# Nanobody design against Porphyromonas ThiS

This site on the Porphyromonas thiamine biosynthesis protein ThiS posed a mixed chemical problem: aliphatic side chains lay close to lysines and arginines, so a binder had to cover a greasy surface while accommodating positive charge. All structures here were computed, as was every judgment that an edit strengthened, weakened or preserved binding.

Target sequence: MEITLNRERIEIPENSSLETILKEHGWENGHVAVAINKTIIKRTAWAETIIRPGDDILIIGAVRGG

Starting nanobody: QVQLVESGGGLVQAGGSLRLSCTASGRTFSIKSMAWFRQAPGKERDRVSAIILKYDATWYHDSVKGRFTISRDNAKNTVYLQMNSLKPEDTAVYYCAASEENDIEDATDADYWGQGTQVTVSS

This is the structural model for those sequences.
């Protein structure tokens, strides 16, 4: 299925979780905030959030490290 | 540093509306996110809504989705909480919070707090 990640169109497996996508792009342990369609998804909900076709995902970098 | 001042609280009947304002002053360029929290008597402060300013990315607690809207006015360093269809369970002191990070998930993430504004919803 097709989605947008940081303004780039990419193909991902159907029923991929947000956590899976973040892990594949090296962000699962990063200091980031994440939004889907301009809605912030809490880190505790990343594993339970299933990506839908056409979702617009923003990985927002550089939250405070510490 | 940064000072936050809330306004717009008051007494309103159930079903009514209020608009809260939070104006930031001081070194406001360092603020990346802002949030509204509320605290009812005997309870902890709970996050009601948040915004990451650069991206206008927002969050709402499930109990307020569809009724409350967070927004901002870039020219005035001000965020708003439009509260519609108010219920008695929305009664609380509402606090504005700000962070130098892109995320405020709970009260411990906030770098700055306002003094709070009372909202009371009567039936």

Numbering runs sequentially along each chain, not by an antibody scheme. Edits are always in the nanobody, and each mutant was made from and compared with the reference, the best design up to that point.

In the starting model, CDR2 lay against target K38, I40, K42, L58 and I60, with binder T58 pairing backbone to backbone with K38 and I40. CDR3 met target I60, G61 and R64.

Mutant 1. Looking at A57H+E101K+D103V, the predicted binding verdict was strongly unfavorable. Binder A57 in CDR2 had rested against target K38 and I40, while in CDR3, E101 had formed a salt bridge with target R64 and D103 had grazed target V63. The mutant could not be placed reliably. Crowding by histidine or repulsion between lysine and arginine could have been responsible.

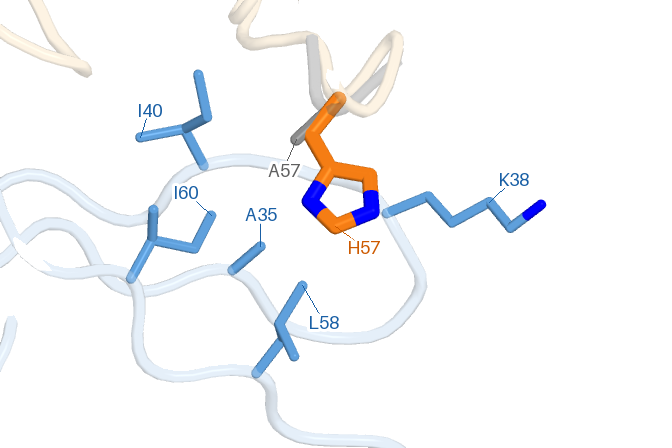
A57H beside target K38, I40 and I60, with the old side chain gray, the new one orange and target residues blue. These views use one predicted model apiece and draw its polar contacts as dashes; the discussion ignores those that don't recur across predictions.

Mutant 2. Y55F was evaluated for its effect on binding, and the computed call was neutral. Both rings at this CDR2 position lay against target L58 and I60, suggesting that the tyrosine hydroxyl added little on this nonpolar patch. The reference kept Y55.

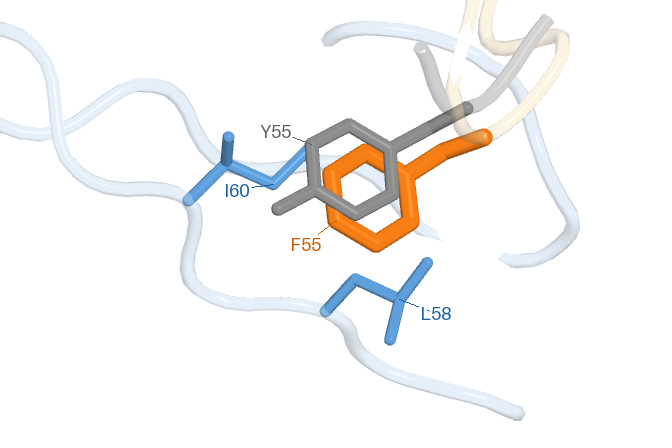
Y55F with target L58 and I60.

Mutant 3. The E101N+E105K+D111E variant was predicted to bind less tightly than the reference. Among these CDR3 acids, E101 and D111 had formed salt bridges with target R64, and E105 had brushed target K42 and R43. No dependable model of the complex emerged. Making the loop less negative plausibly suited these basic neighbors poorly, though no edit was isolated.

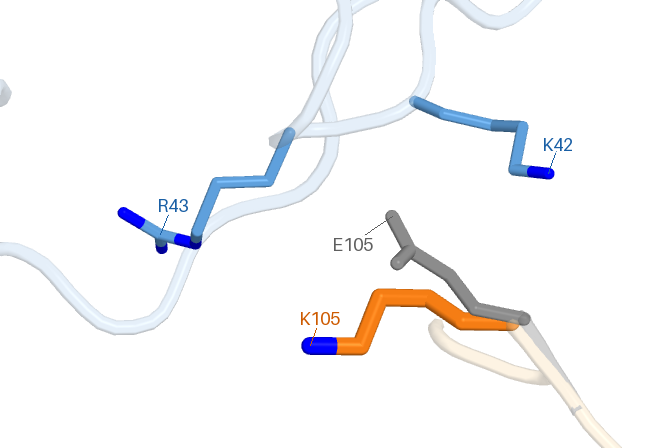
E105K, laid onto the earlier design's pose, with target K42 and R43.

Mutant 4. The E101V variant's modelled grip was tighter than before. Valine gave up the salt bridge to target R64 but still lay against that residue and also reached target A62. An exposed ion pair often gains little after the cost of shedding water, so compact nonpolar contact may have been worth more. This became the reference.

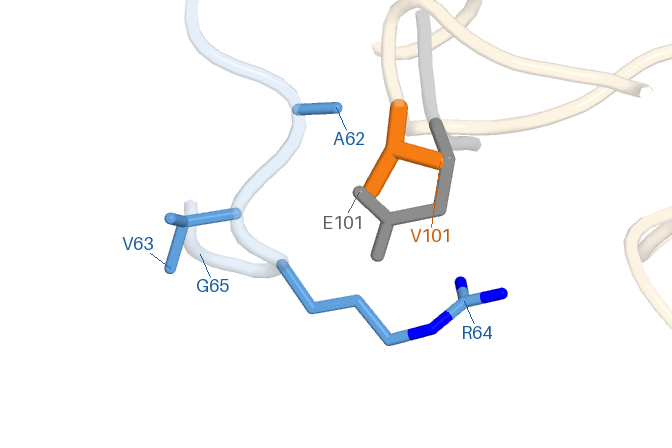
E101V with target A62, V63 and R64.

Mutant 5. For K54R+Y55L, the predicted verdict was favorable. In CDR2, K54 had lacked a lasting contact, whereas arginine leaned on target I60. Leucine kept the contacts with target L58 and I60 and added a backbone hydrogen bond to target K38, although binder A57 lost touch with target I40. The pair may have fitted the aliphatic patch more closely, and both edits were carried forward.

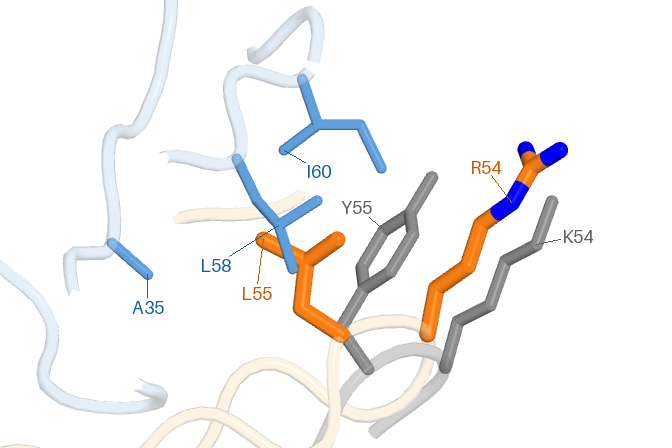
Y55L and K54R with target A35, L58 and I60.

Mutant 6. S99D+V101E+N102F received a strongly unfavorable computed call. In CDR3, position 99 lost its faint contact with target R64, and E101 regained the salt bridge but left target A62. F102 lay against target I60 and G61 without asparagine's hydrogen bond to the G61 backbone. Losing that bond and undoing E101V probably both hurt.

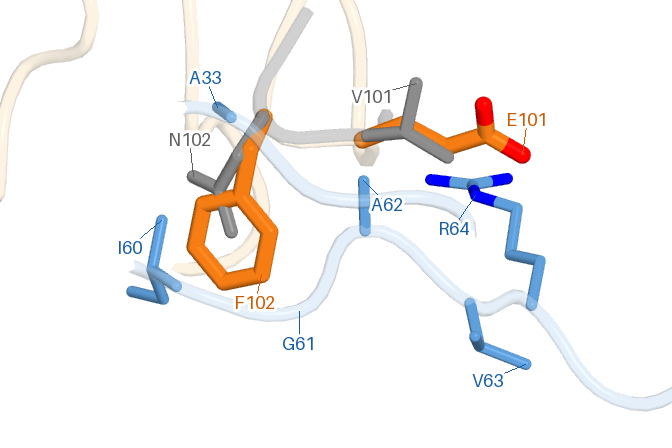
N102F and V101E with target I60, G61, A62 and R64.

Mutant 7. The L55Y+N102H variant was expected to bind much less tightly than the reference. Tyrosine still covered target L58 and I60 but lacked the backbone bond to target K38. Histidine touched I60 without bonding to target G61. Binder R54 also left I60, while binder D103 gained contact with target A33. The lost hydrogen bonds offered a likely explanation, but the edits' shares were unresolved.

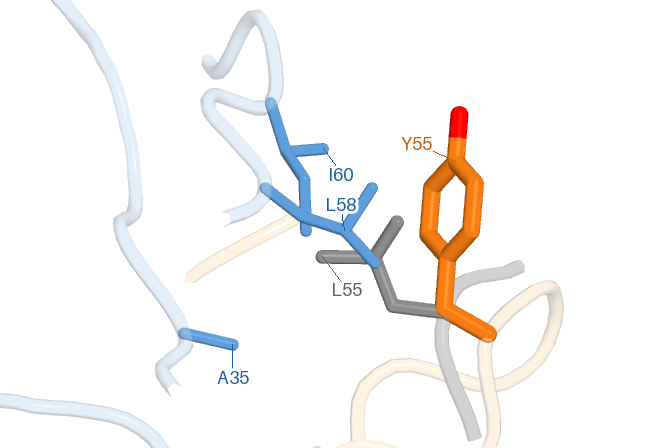
L55Y with target A35, L58 and I60.

Mutant 8. The L55R variant's predicted grip was far looser than before. Leucine had sat on target L58 and I60, and with arginine the complex had no trustworthy arrangement. Putting a positive charge on that greasy patch, near target K38, was probably costly.

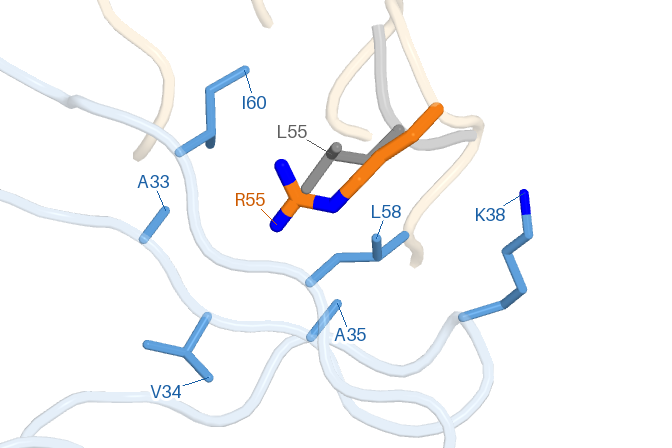
L55R, laid onto the earlier design's pose, with target K38, L58 and I60.

Mutant 9. Looking at L55M+A57L+N102A, the computed verdict was strongly unfavorable. The replaced residues had contacted target L58 and I60, K38, and I60 and G61, respectively, and the new contacts could not be established. Methionine preserved nonpolar character, so added bulk at 57 or removal of the amide at 102 seemed likelier causes.

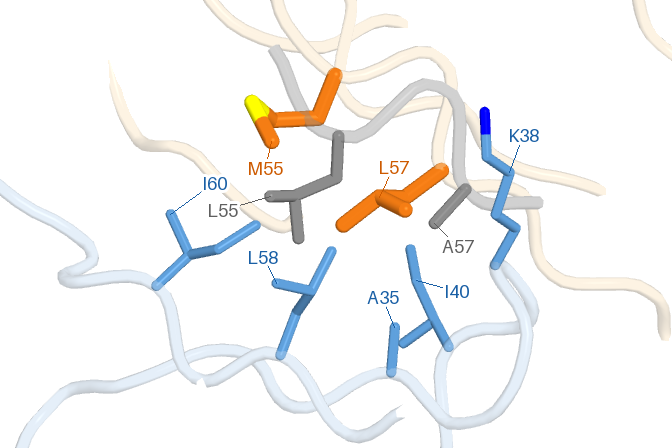
A57L and L55M with target K38, I40, L58 and I60.

Mutant 10. L55W+T58Y+W59Y was evaluated, and the predicted call was unfavorable. Binder Y58 kept the backbone pairing with target K38 and I40, and Y59 still met I40. W55 covered target L58 and I60 but lost the backbone bond to K38, and binder R54 came away from I60. New contacts from binder A57 to I40 and binder D103 to target A33 evidently did not compensate. The larger side chains may have shifted CDR2.

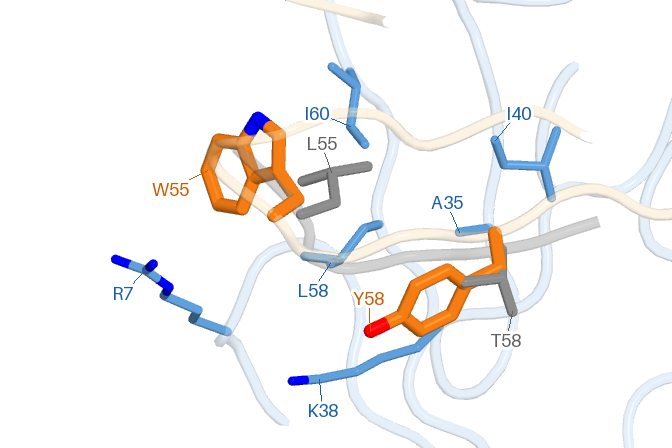
L55W and T58Y with target K38, I40, L58 and I60.

Mutant 11. The F29S+S99Q+D106E variant was predicted to bind more tightly than the reference. Position 29 in CDR1 and position 106 in CDR3 had no persistent target contact before or after, and Q99, like serine, only skimmed target R64. Elsewhere, binder A57 regained target I40, and binder I104 settled against target I40 and K42. The benefit may have come indirectly through loop shape. All three edits entered the reference.

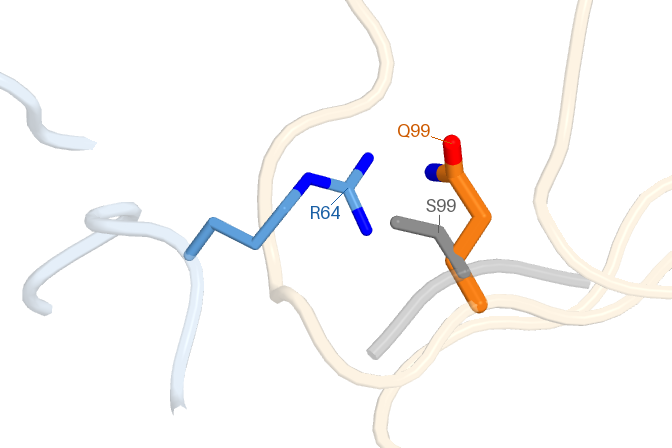
S99Q with target R64.

Mutant 12. The D56E+I104N variant's modelled grip was far looser than before. Either acid at CDR2 position 56 made only glancing contact with target K38. Asparagine at 104 left target I40 and K42 for A33, and binder A57, W59 and N102 lost contact with target I40, K42 and A62, respectively. This suggested that isoleucine's nonpolar bulk had helped seat the loops, although D56E could have contributed.

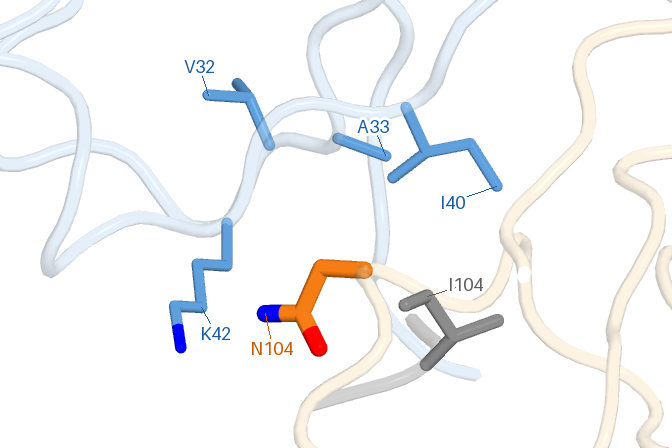
I104N with target A33, I40 and K42.

Mutant 13. For E100Q, the predicted verdict was neutral. Neither side chain at this CDR3 position engaged the target consistently, so the charge appeared dispensable. The reference retained E100.

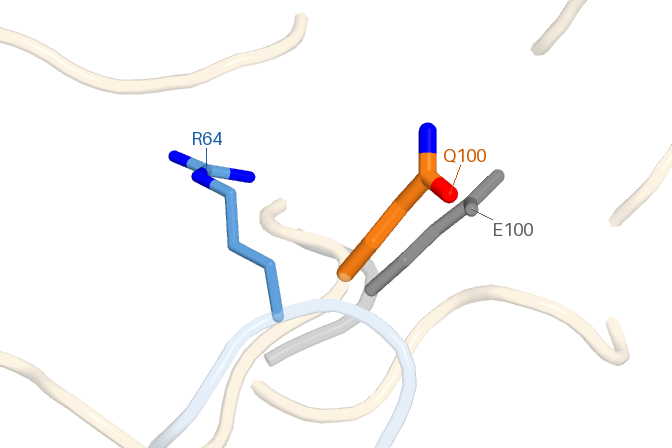
E100Q with target R64.

Mutant 14. A57V drew a strongly unfavorable computed call. Alanine had nestled against target K38 and I40, and valine yielded no reliable placement. Beside the backbone pairing of binder T58, there was probably no room for a branched side chain. Crowding would also fit the histidine and leucine mutants at this position.

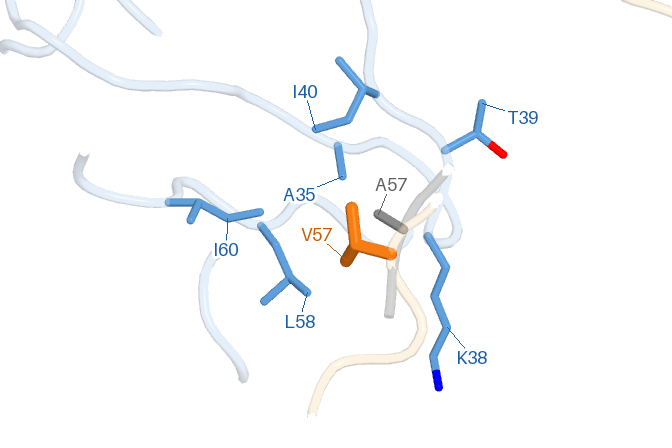
A57V with target K38, T39 and I40.

Mutant 15. The R54K+I104L variant was expected to bind less tightly than the reference. Lysine lost arginine's contact with target I60, and leucine kept target I40 but not K42. Both edits conserved chemical class, so shape and reach probably mattered, though their effects could not be separated.

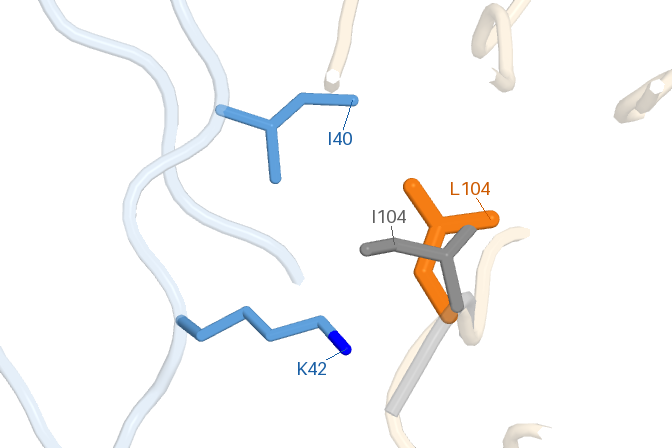
I104L with target I40 and K42.

Mutant 16. The N102I+D103E+I104V variant's predicted grip was much looser than before. Binder N102 had touched target I60 and A62 and bonded to the G61 backbone, D103 had grazed A62, and I104 had covered target I40 and K42. The mutant's position on the target was uncertain. Isoleucine cannot form a side-chain hydrogen bond and valine has less reach, so either may have unseated CDR3.

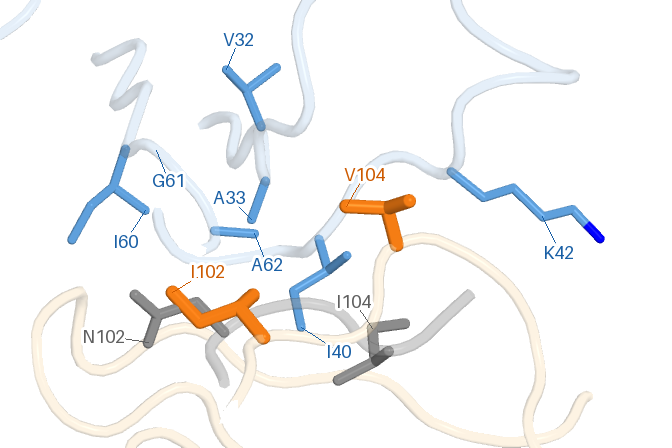
N102I and I104V with target I40, K42, I60, G61 and A62.

The best design overall was mutant 11, carrying F29S+K54R+Y55L+S99Q+E101V+D106E. It was predicted to bind far better than the start, with moderate confidence in the modelled interface.

Final nanobody: QVQLVESGGGLVQAGGSLRLSCTASGRTSSIKSMAWFRQAPGKERDRVSAIILRLDATWYHDSVKGRFTISRDNAKNTVYLQMNSLKPEDTAVYYCAAQEVNDIEEATDADYWGQGTQVTVSS

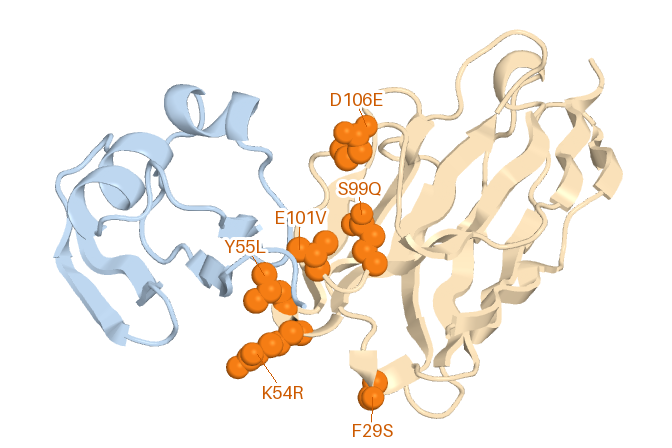
The final complex, with the target pale blue, the binder pale orange and side chains that differ from the start as orange spheres.

The predictions favored close nonpolar cover of the target's aliphatic residues. Binder I52, A57, W59 and I104 surrounded target I40, while binder L55 covered target L58 and I60, with R54 also on I60. Alanine at 57 and a hydrophobic residue at 55 had direct support from single edits, as did valine over glutamate at 101, against target R64. The preferences for R54 and I104, and for leucine over an aromatic at 55, rested on combined edits.

The favored polar contacts were binder T58's backbone pairing with target K38 and I40, binder N102's hydrogen bond to the target G61 backbone, and binder D111's salt bridge with target R64. Binder E105 lay against target K42 and R43 and bonded to the R43 backbone. The predictions argued against enlarging position 57, placing a positive charge at 55, or assuming that a salt bridge beats nonpolar contact. They also discouraged replacing N102 or I104, or putting lysine opposite the target's basic residues, although those changes were only ever made alongside others.